# Replacements in a minibinder against a DUF5655 domain-containing protein

Target, a DUF5655 domain-containing protein: MDFKQRLQRATERGHQARDAEAAARAAQAMSEEEWRRLHSGYRLELTEYIEKCLLQLSENFPGFEHETVVDDKGWGSALRRDDLSLKHGKRDNLFSRLRMTISPHNEYHVLDLKAKGAIRNKENFSRNHYQLLKEADLDSFKQLIEQWTLDYAEQYAASGR

Starting binder: RRRRRRRRLSTSTLEELAQDFADYAGGDGGDSDLFQRLKNFFDRVARRMTEEDKELFQIFLRLFLQ

Every structure and every verdict on binding here comes from computation, not from experiment.

## Candidate 1: Q19M+D23I

In the binder's first helix, Gln19 rests against target Arg36, while Asp23 forms salt bridges with target Arg36 and Arg37 but lies near the like-charged target Glu33. What happens when both become hydrophobic?

Prediction: The pair is predicted to be neutral, so the starting binder remains the parent sequence. Both new side chains lie against target Arg36, and Ile23 also meets target Arg37, with a backbone hydrogen bond. This packing and relief from repulsion may offset the lost salt bridges.

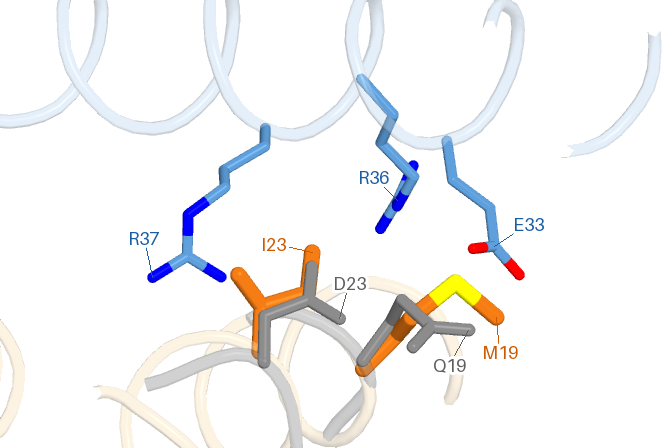
Q19M+D23I near target Glu33, Arg36 and Arg37, with old side chains gray, new ones orange and target residues blue. Throughout, dashed lines are the polar contacts of just the one model drawn; the description keeps to bonds found in a majority of the models.

## Candidate 2: D23Y

Binder Asp23 pairs with target Arg36 and Arg37. How does an aromatic ring fare in its place?

Prediction: Predicted affinity is about the same, and the parent sequence stays. Tyr23 leans on target Arg37, while binder Arg37 gains a salt bridge to target Glu45 and binder Leu38 reaches target Leu44. The charge at position 23 seems dispensable in this background.

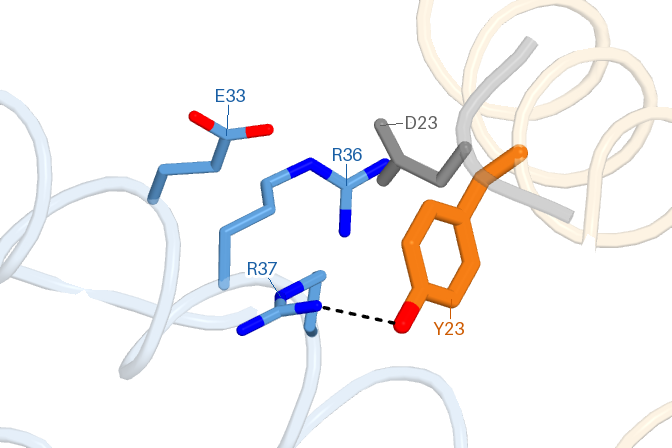
D23Y beside target Glu33, Arg36 and Arg37.

## Candidate 3: E16Y

Glu16, in the binder's first helix, makes a salt bridge with target Arg43. What does tyrosine do here?

Prediction: The replacement is predicted to be deleterious and is dropped. Tyr16 only grazes target Trp75, probably a poor return for giving up a charge pair.

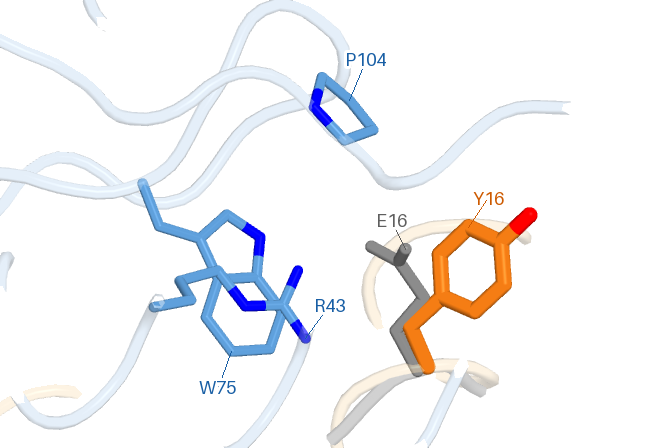
E16Y with target Arg43, Trp75 and Pro104.

## Candidate 4: T13K+R37F

Binder Thr13, in the first helix, sits against target Val70, and binder Arg37, in the second, pairs with target Glu48. What follows when they become lysine and phenylalanine?

Prediction: Predicted affinity is far lower, and the pair is discarded. The binder cannot be placed reliably, so there are no new contacts to read. Lysine may fit poorly beside target Val70, or the lost salt bridge may matter.

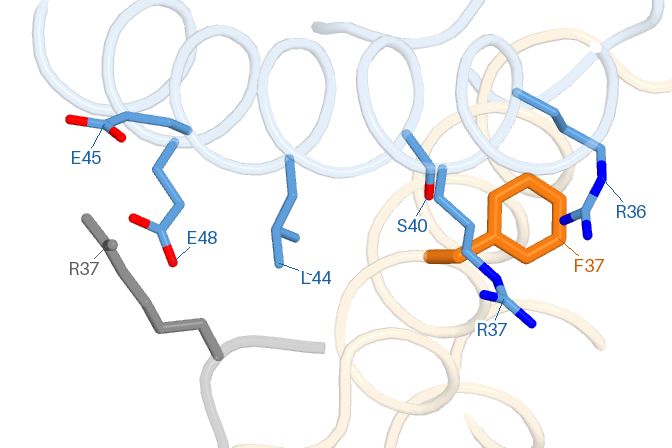
R37F overlaid on the parent's pose, near target Leu44, Glu45 and Glu48.

## Candidate 5: L17M+D20S

On the binder's first helix, Leu17 touches target Trp75, and Asp20 has a hydrogen bond to target Ser40 and a salt bridge to target Arg43. How do methionine and serine compare?

Prediction: The candidate outperforms in silico and becomes the parent sequence. Met17 lies against target Val70, and Ser20 hydrogen-bonds to target Arg43. Among other gains, binder Tyr24 meets target Ser40 and binder Asp23 adds a backbone hydrogen bond to target Arg37. A flexible methionine and a smaller serine may let the helix settle better, though neither is tested alone.

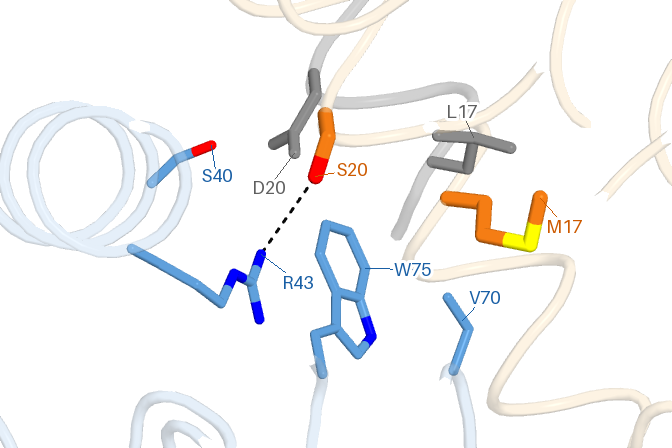
L17M+D20S among target Ser40, Arg43, Val70 and Trp75.

## Candidate 6: F41L

Phe41, in the binder's second helix, covers target Thr47, Thr68, Val70 and Trp75. What is the effect of a smaller hydrophobic side chain?

Prediction: The modelled interaction gets stronger, and F41L is carried forward. Leu41 still touches target Thr47 and Trp75. Binder Leu38 now reaches target Trp75 and binder Arg48 meets target Glu67, although binder Ser20 loses its hydrogen bond to target Arg43. Less bulk probably lets neighboring side chains approach this largely nonpolar patch.

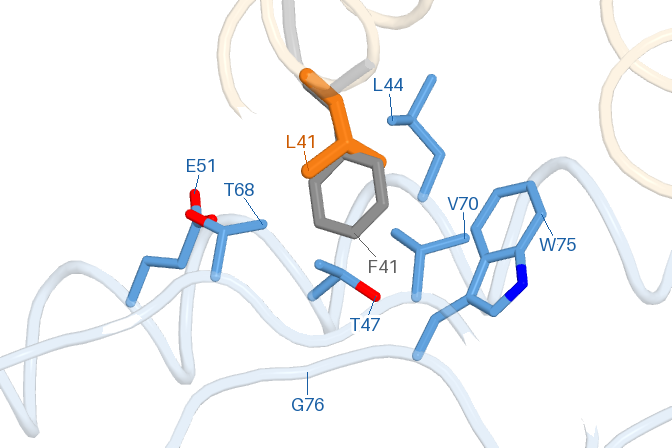
F41L facing target Thr47, Thr68, Val70 and Trp75.

## Candidate 7: R4P+D31N

Binder Arg4 lies in a loop with no lasting target contact, while Asp31, in the second helix, pairs with target Arg37. Does removing both charges matter?

Prediction: The pair is predicted to be harmless but brings no clear gain and is not kept. Neither new residue holds a target contact, and binder Val45 picks up target Thr68. The Asp31 salt bridge appears to contribute little.

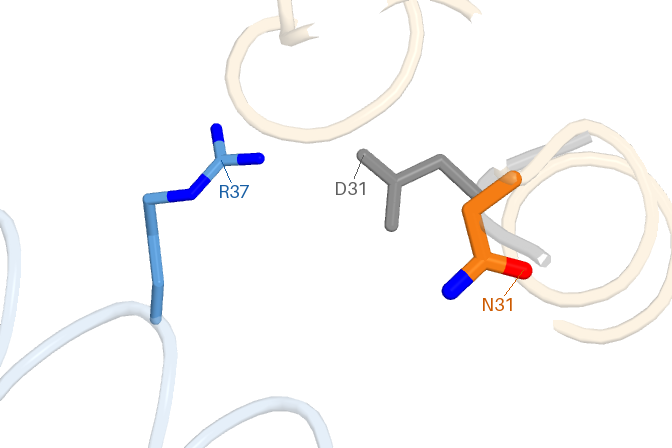
D31N beside target Arg37.

## Candidate 8: R7E+E16H

The binder's loop residue Arg7 brushes target Glu67, and its Glu16 pairs with target Arg43. What comes of reversing the first charge and replacing the second with histidine?

Prediction: Predicted affinity is lower, so the parent sequence stands. Glu7 has no stable contact, and His16 only skims target Asp72. Loss of the salt bridge is a likely cause, as with E16Y, though R7E may contribute.

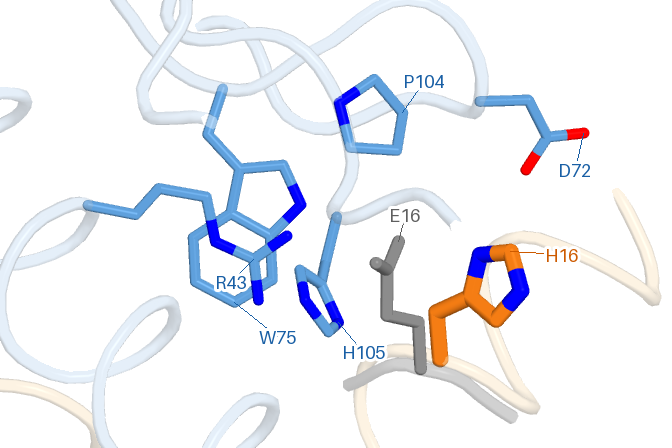
E16H near target Arg43, Asp72 and Trp75.

## Candidate 9: R2P

Arg2, in the binder's N-terminal loop, has no persistent contact with the target. What does a rigid proline change?

Prediction: The modelled interaction is essentially unchanged, and R2P is not adopted. Pro2 likewise stays off the target, which probably explains the result, although binder Ser20 regains its hydrogen bond to target Arg43.

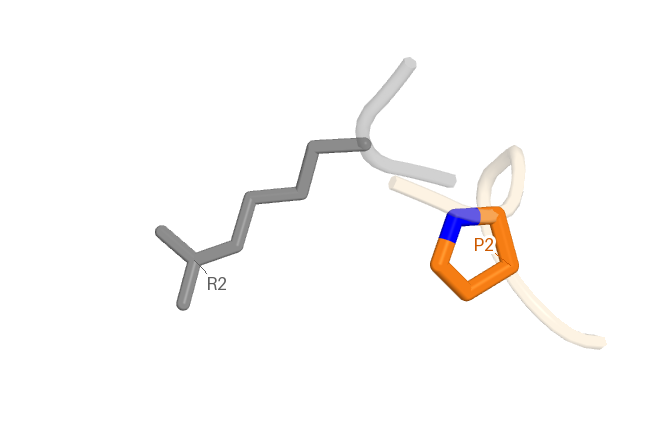
R2P with the old binder overlaid on the new pose and no target residue near enough to draw.

## Candidate 10: L9V+E16H

Binder Leu9, in the loop, lightly touches target Val70, and binder Glu16 bridges to target Arg43. How do valine and histidine fare together?

Prediction: This candidate underperforms badly in silico and is set aside. Val9 loses contact and His16 merely brushes target Asp72. New packing, of binder Ser20 on target Trp75 and binder Leu41 on target Val70, does not compensate. The missing salt bridge probably matters, but the contacts do not clearly explain why the drop exceeds that of R7E+E16H.

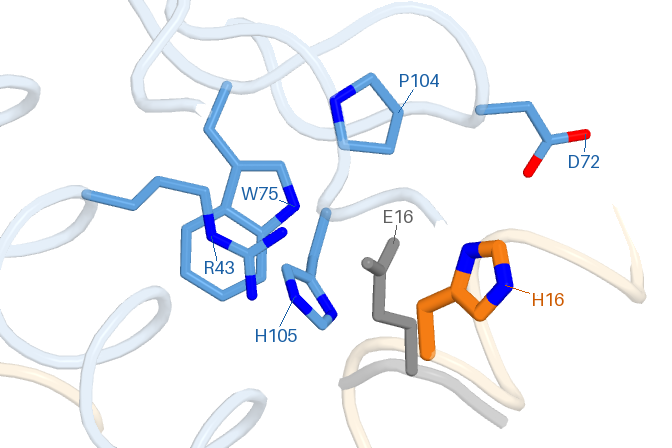
E16H among target Arg43, Asp72, Trp75, Pro104 and His105.

## Candidate 11: T13N+D23K

Binder Thr13 fits against target Val70 and Asp71 and hydrogen-bonds to the backbone of target Asp72. Binder Asp23 pairs with target Arg36 and touches target Arg37. What do asparagine and lysine do in their places?

Prediction: The pair is predicted to be strongly deleterious and is rejected. Asn13 hydrogen-bonds to the backbone of target Val70 instead, Lys23 puts a positive charge near target Arg37, and binder Gln19 leaves target Arg36. Repulsion is a plausible cause, but the altered hold on the target loop could also be costly.

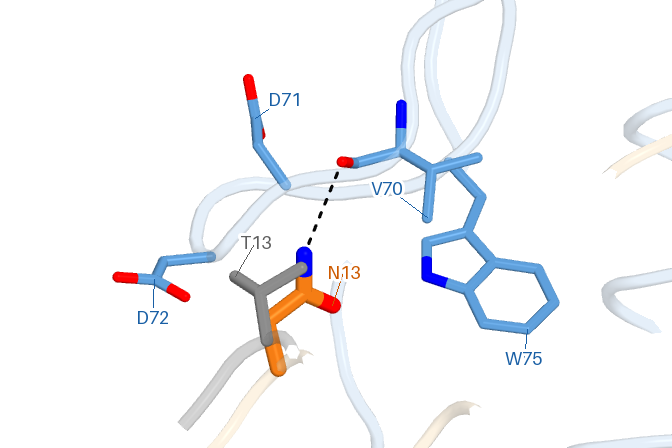
T13N beside target Val70, Asp71, Asp72 and Trp75.

## Candidate 12: Q19N+L34Y

Binder Gln19 touches target Arg36, and Leu34, in the binder's second helix, touches target Leu44. What if the first shrinks and the second grows?

Prediction: The net effect is predicted to be neutral, leaving the parent sequence in place. Asn19 loses its contact, while Tyr34 spans target Ser40 and Leu44. The binder shifts, taking its Met17 off target Val70 and bringing its Glu16 against target Val70 and Asp71. Gains and losses seem to cancel.

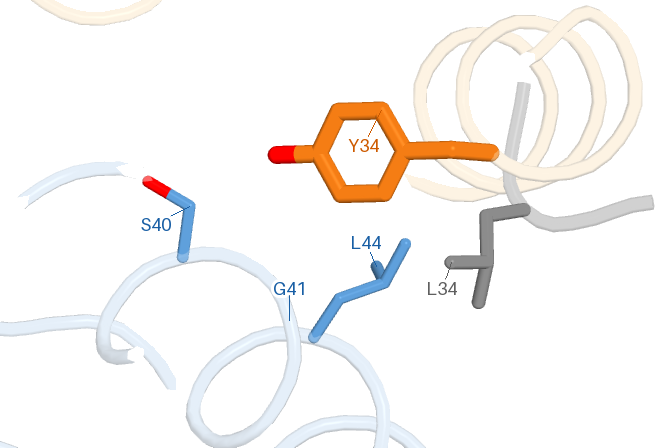
L34Y with target Ser40, Gly41 and Leu44.

## Candidate 13: L9E+F42H

Binder Leu9 grazes target Val70, and Phe42, in the binder's second helix, rests on target Trp75. How do more polar side chains behave here?

Prediction: The modelled interaction gets weaker, and neither replacement is kept. Both positions lose touch with the target, although binder Asp23 gains a salt bridge to target Arg37 and binder Leu41 reaches target Val70. Polar groups may suit this hydrophobic patch poorly, but either replacement could be responsible.

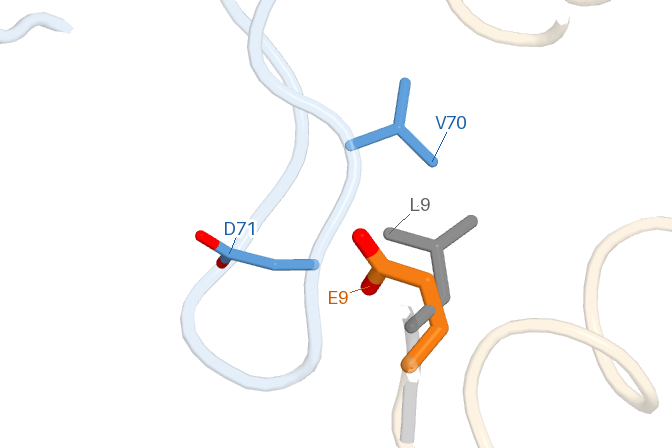
L9E near target Val70 and Asp71.

## Candidate 14: R37L+N40R

In the binder's second helix, Arg37 forms salt bridges with target Glu45 and Glu48, while Asn40 has no regular partner. What happens when arginine moves one turn along and leucine takes its old place?

Prediction: The pair is predicted to be beneficial and joins the parent sequence. Leu37 lies against target Glu45 and Glu48, and Arg40 bridges to target Glu48 and Glu51. Binder Met17 now meets target Trp75 as binder Leu38 and Phe42 leave it, and binder Ser20 hydrogen-bonds to target Ser40. Together the replacements may preserve charge pairing with this acidic helix while covering the nonpolar stems of its glutamates.

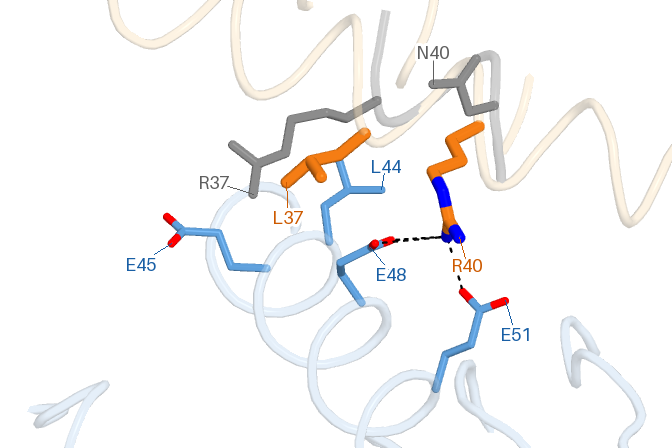
R37L+N40R facing target Leu44, Glu45, Glu48 and Glu51.

## Candidate 15: T13R+D23I

Binder Thr13 holds target Val70 and the backbone of target Asp72, and binder Asp23 pairs with target Arg36 and Arg37. What results from arginine and isoleucine at these sites?

Prediction: Predicted affinity is much lower, no dependable pose emerges, and the pair is dropped. Because D23I is tolerated in Candidate 1, suspicion falls on the long, charged Arg13, although the background has since changed.

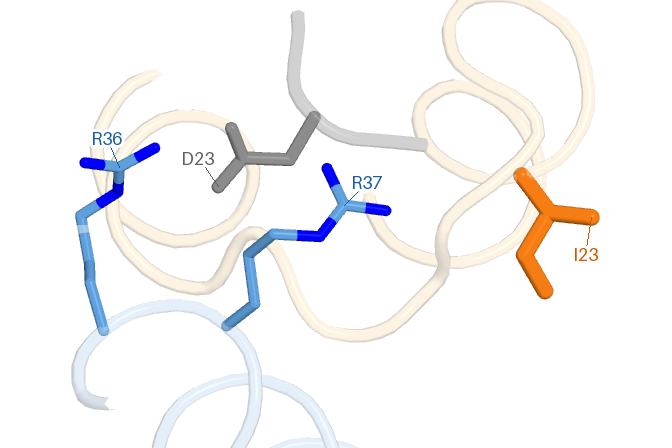
D23I overlaid on the parent's pose, beside target Arg36 and Arg37.

## Candidate 16: E16A+Y24F

Binder Glu16 pairs with target Arg43. Tyr24, on the same helix, lies against target Ser40 and Leu44 and hydrogen-bonds to that serine and to the backbone of target Arg37 and Gly41. What if both lose their polar groups?

Prediction: The combination is predicted to be very harmful and is not retained. The model finds no trustworthy placement for the binder. Either the lost salt bridge or the lost hydrogen bonds could account for this.

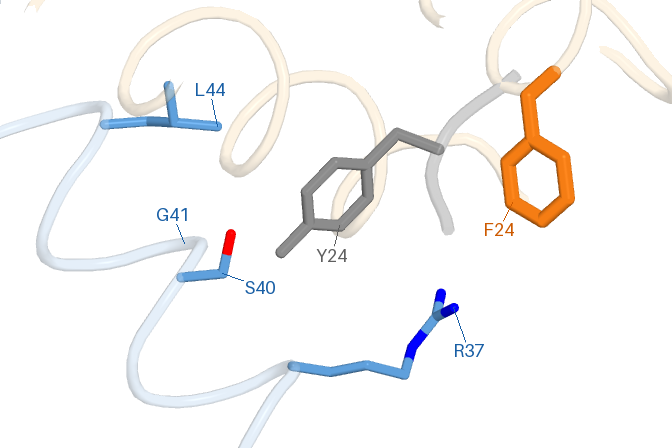
Y24F overlaid on the parent's pose, with target Arg37, Ser40, Gly41 and Leu44.

## Candidate 17: E16A

With binder Tyr24 intact, what is the effect of trimming binder Glu16, the partner of target Arg43, to alanine?

Prediction: The modelled interaction gets far weaker, with no reliable pose, so Glu16 stays. Alanine cannot form the salt bridge, and the tyrosine and histidine variants also suggest that this charge pair anchors the binder.

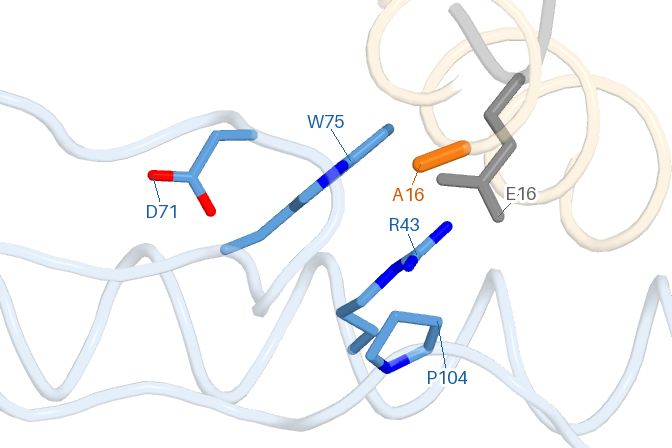
E16A overlaid on the parent's pose, near target Arg43, Asp71 and Trp75.

## Candidate 18: Y24F

Binder Tyr24 hydrogen-bonds to target Ser40 and the backbone of target Arg37 and Gly41. What happens if only its hydroxyl is removed?

Prediction: The candidate underperforms severely in silico, and Tyr24 is retained. The binder has no convincing placement even though the ring remains, which suggests that the hydroxyl's hydrogen bonds fix it against the target helix.

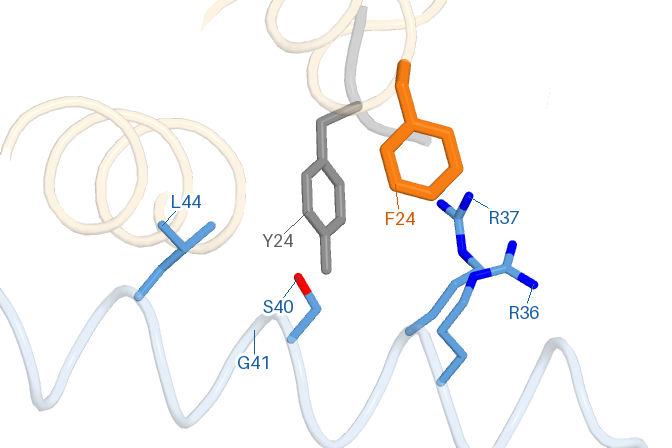
Y24F overlaid on the parent's pose, among target Arg36, Arg37, Ser40, Gly41 and Leu44.

## The design with L17M+D20S+R37L+N40R+F41L

Candidate 14 is the best overall, with a confidently modelled interface and much higher predicted affinity than the starting binder.

Final sequence: RRRRRRRRLSTSTLEEMAQSFADYAGGDGGDSDLFQLLKRLFDRVARRMTEEDKELFQIFLRLFLQ

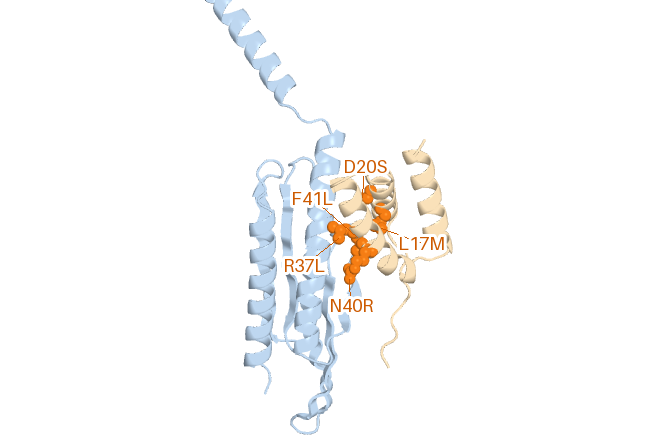
The whole final complex, with the target pale blue, the binder pale orange and the side chains that differ from the start as orange spheres.

## What this target wants from a binder

The predictions most clearly favor two polar anchors on the binder's first helix: a glutamate at position 16 for target Arg43, and a tyrosine at 24 to hydrogen-bond with target Ser40 and the nearby backbone. They also appear to favor a compact threonine at 13 against the target loop from Val70 to Asp72, although that position is never changed alone. Methionine at 17 and serine at 20 are favored as a pair.

On the second helix, the predictions prefer leucine to phenylalanine at 41, beside target Val70 and Trp75. They also favor leucine at 37 together with arginine at 40, facing target Glu45, Glu48 and Glu51.

Binder positions 2, 4, 19, 31 and 34 seem tolerant of the replacements tried. The predictions argue against removing the charge of Glu16 or the hydroxyl of Tyr24. Less certainly, since the evidence comes from paired replacements, they disfavor larger side chains at 13, a positive charge at 23, and polar replacements for binder Leu9 and Phe42.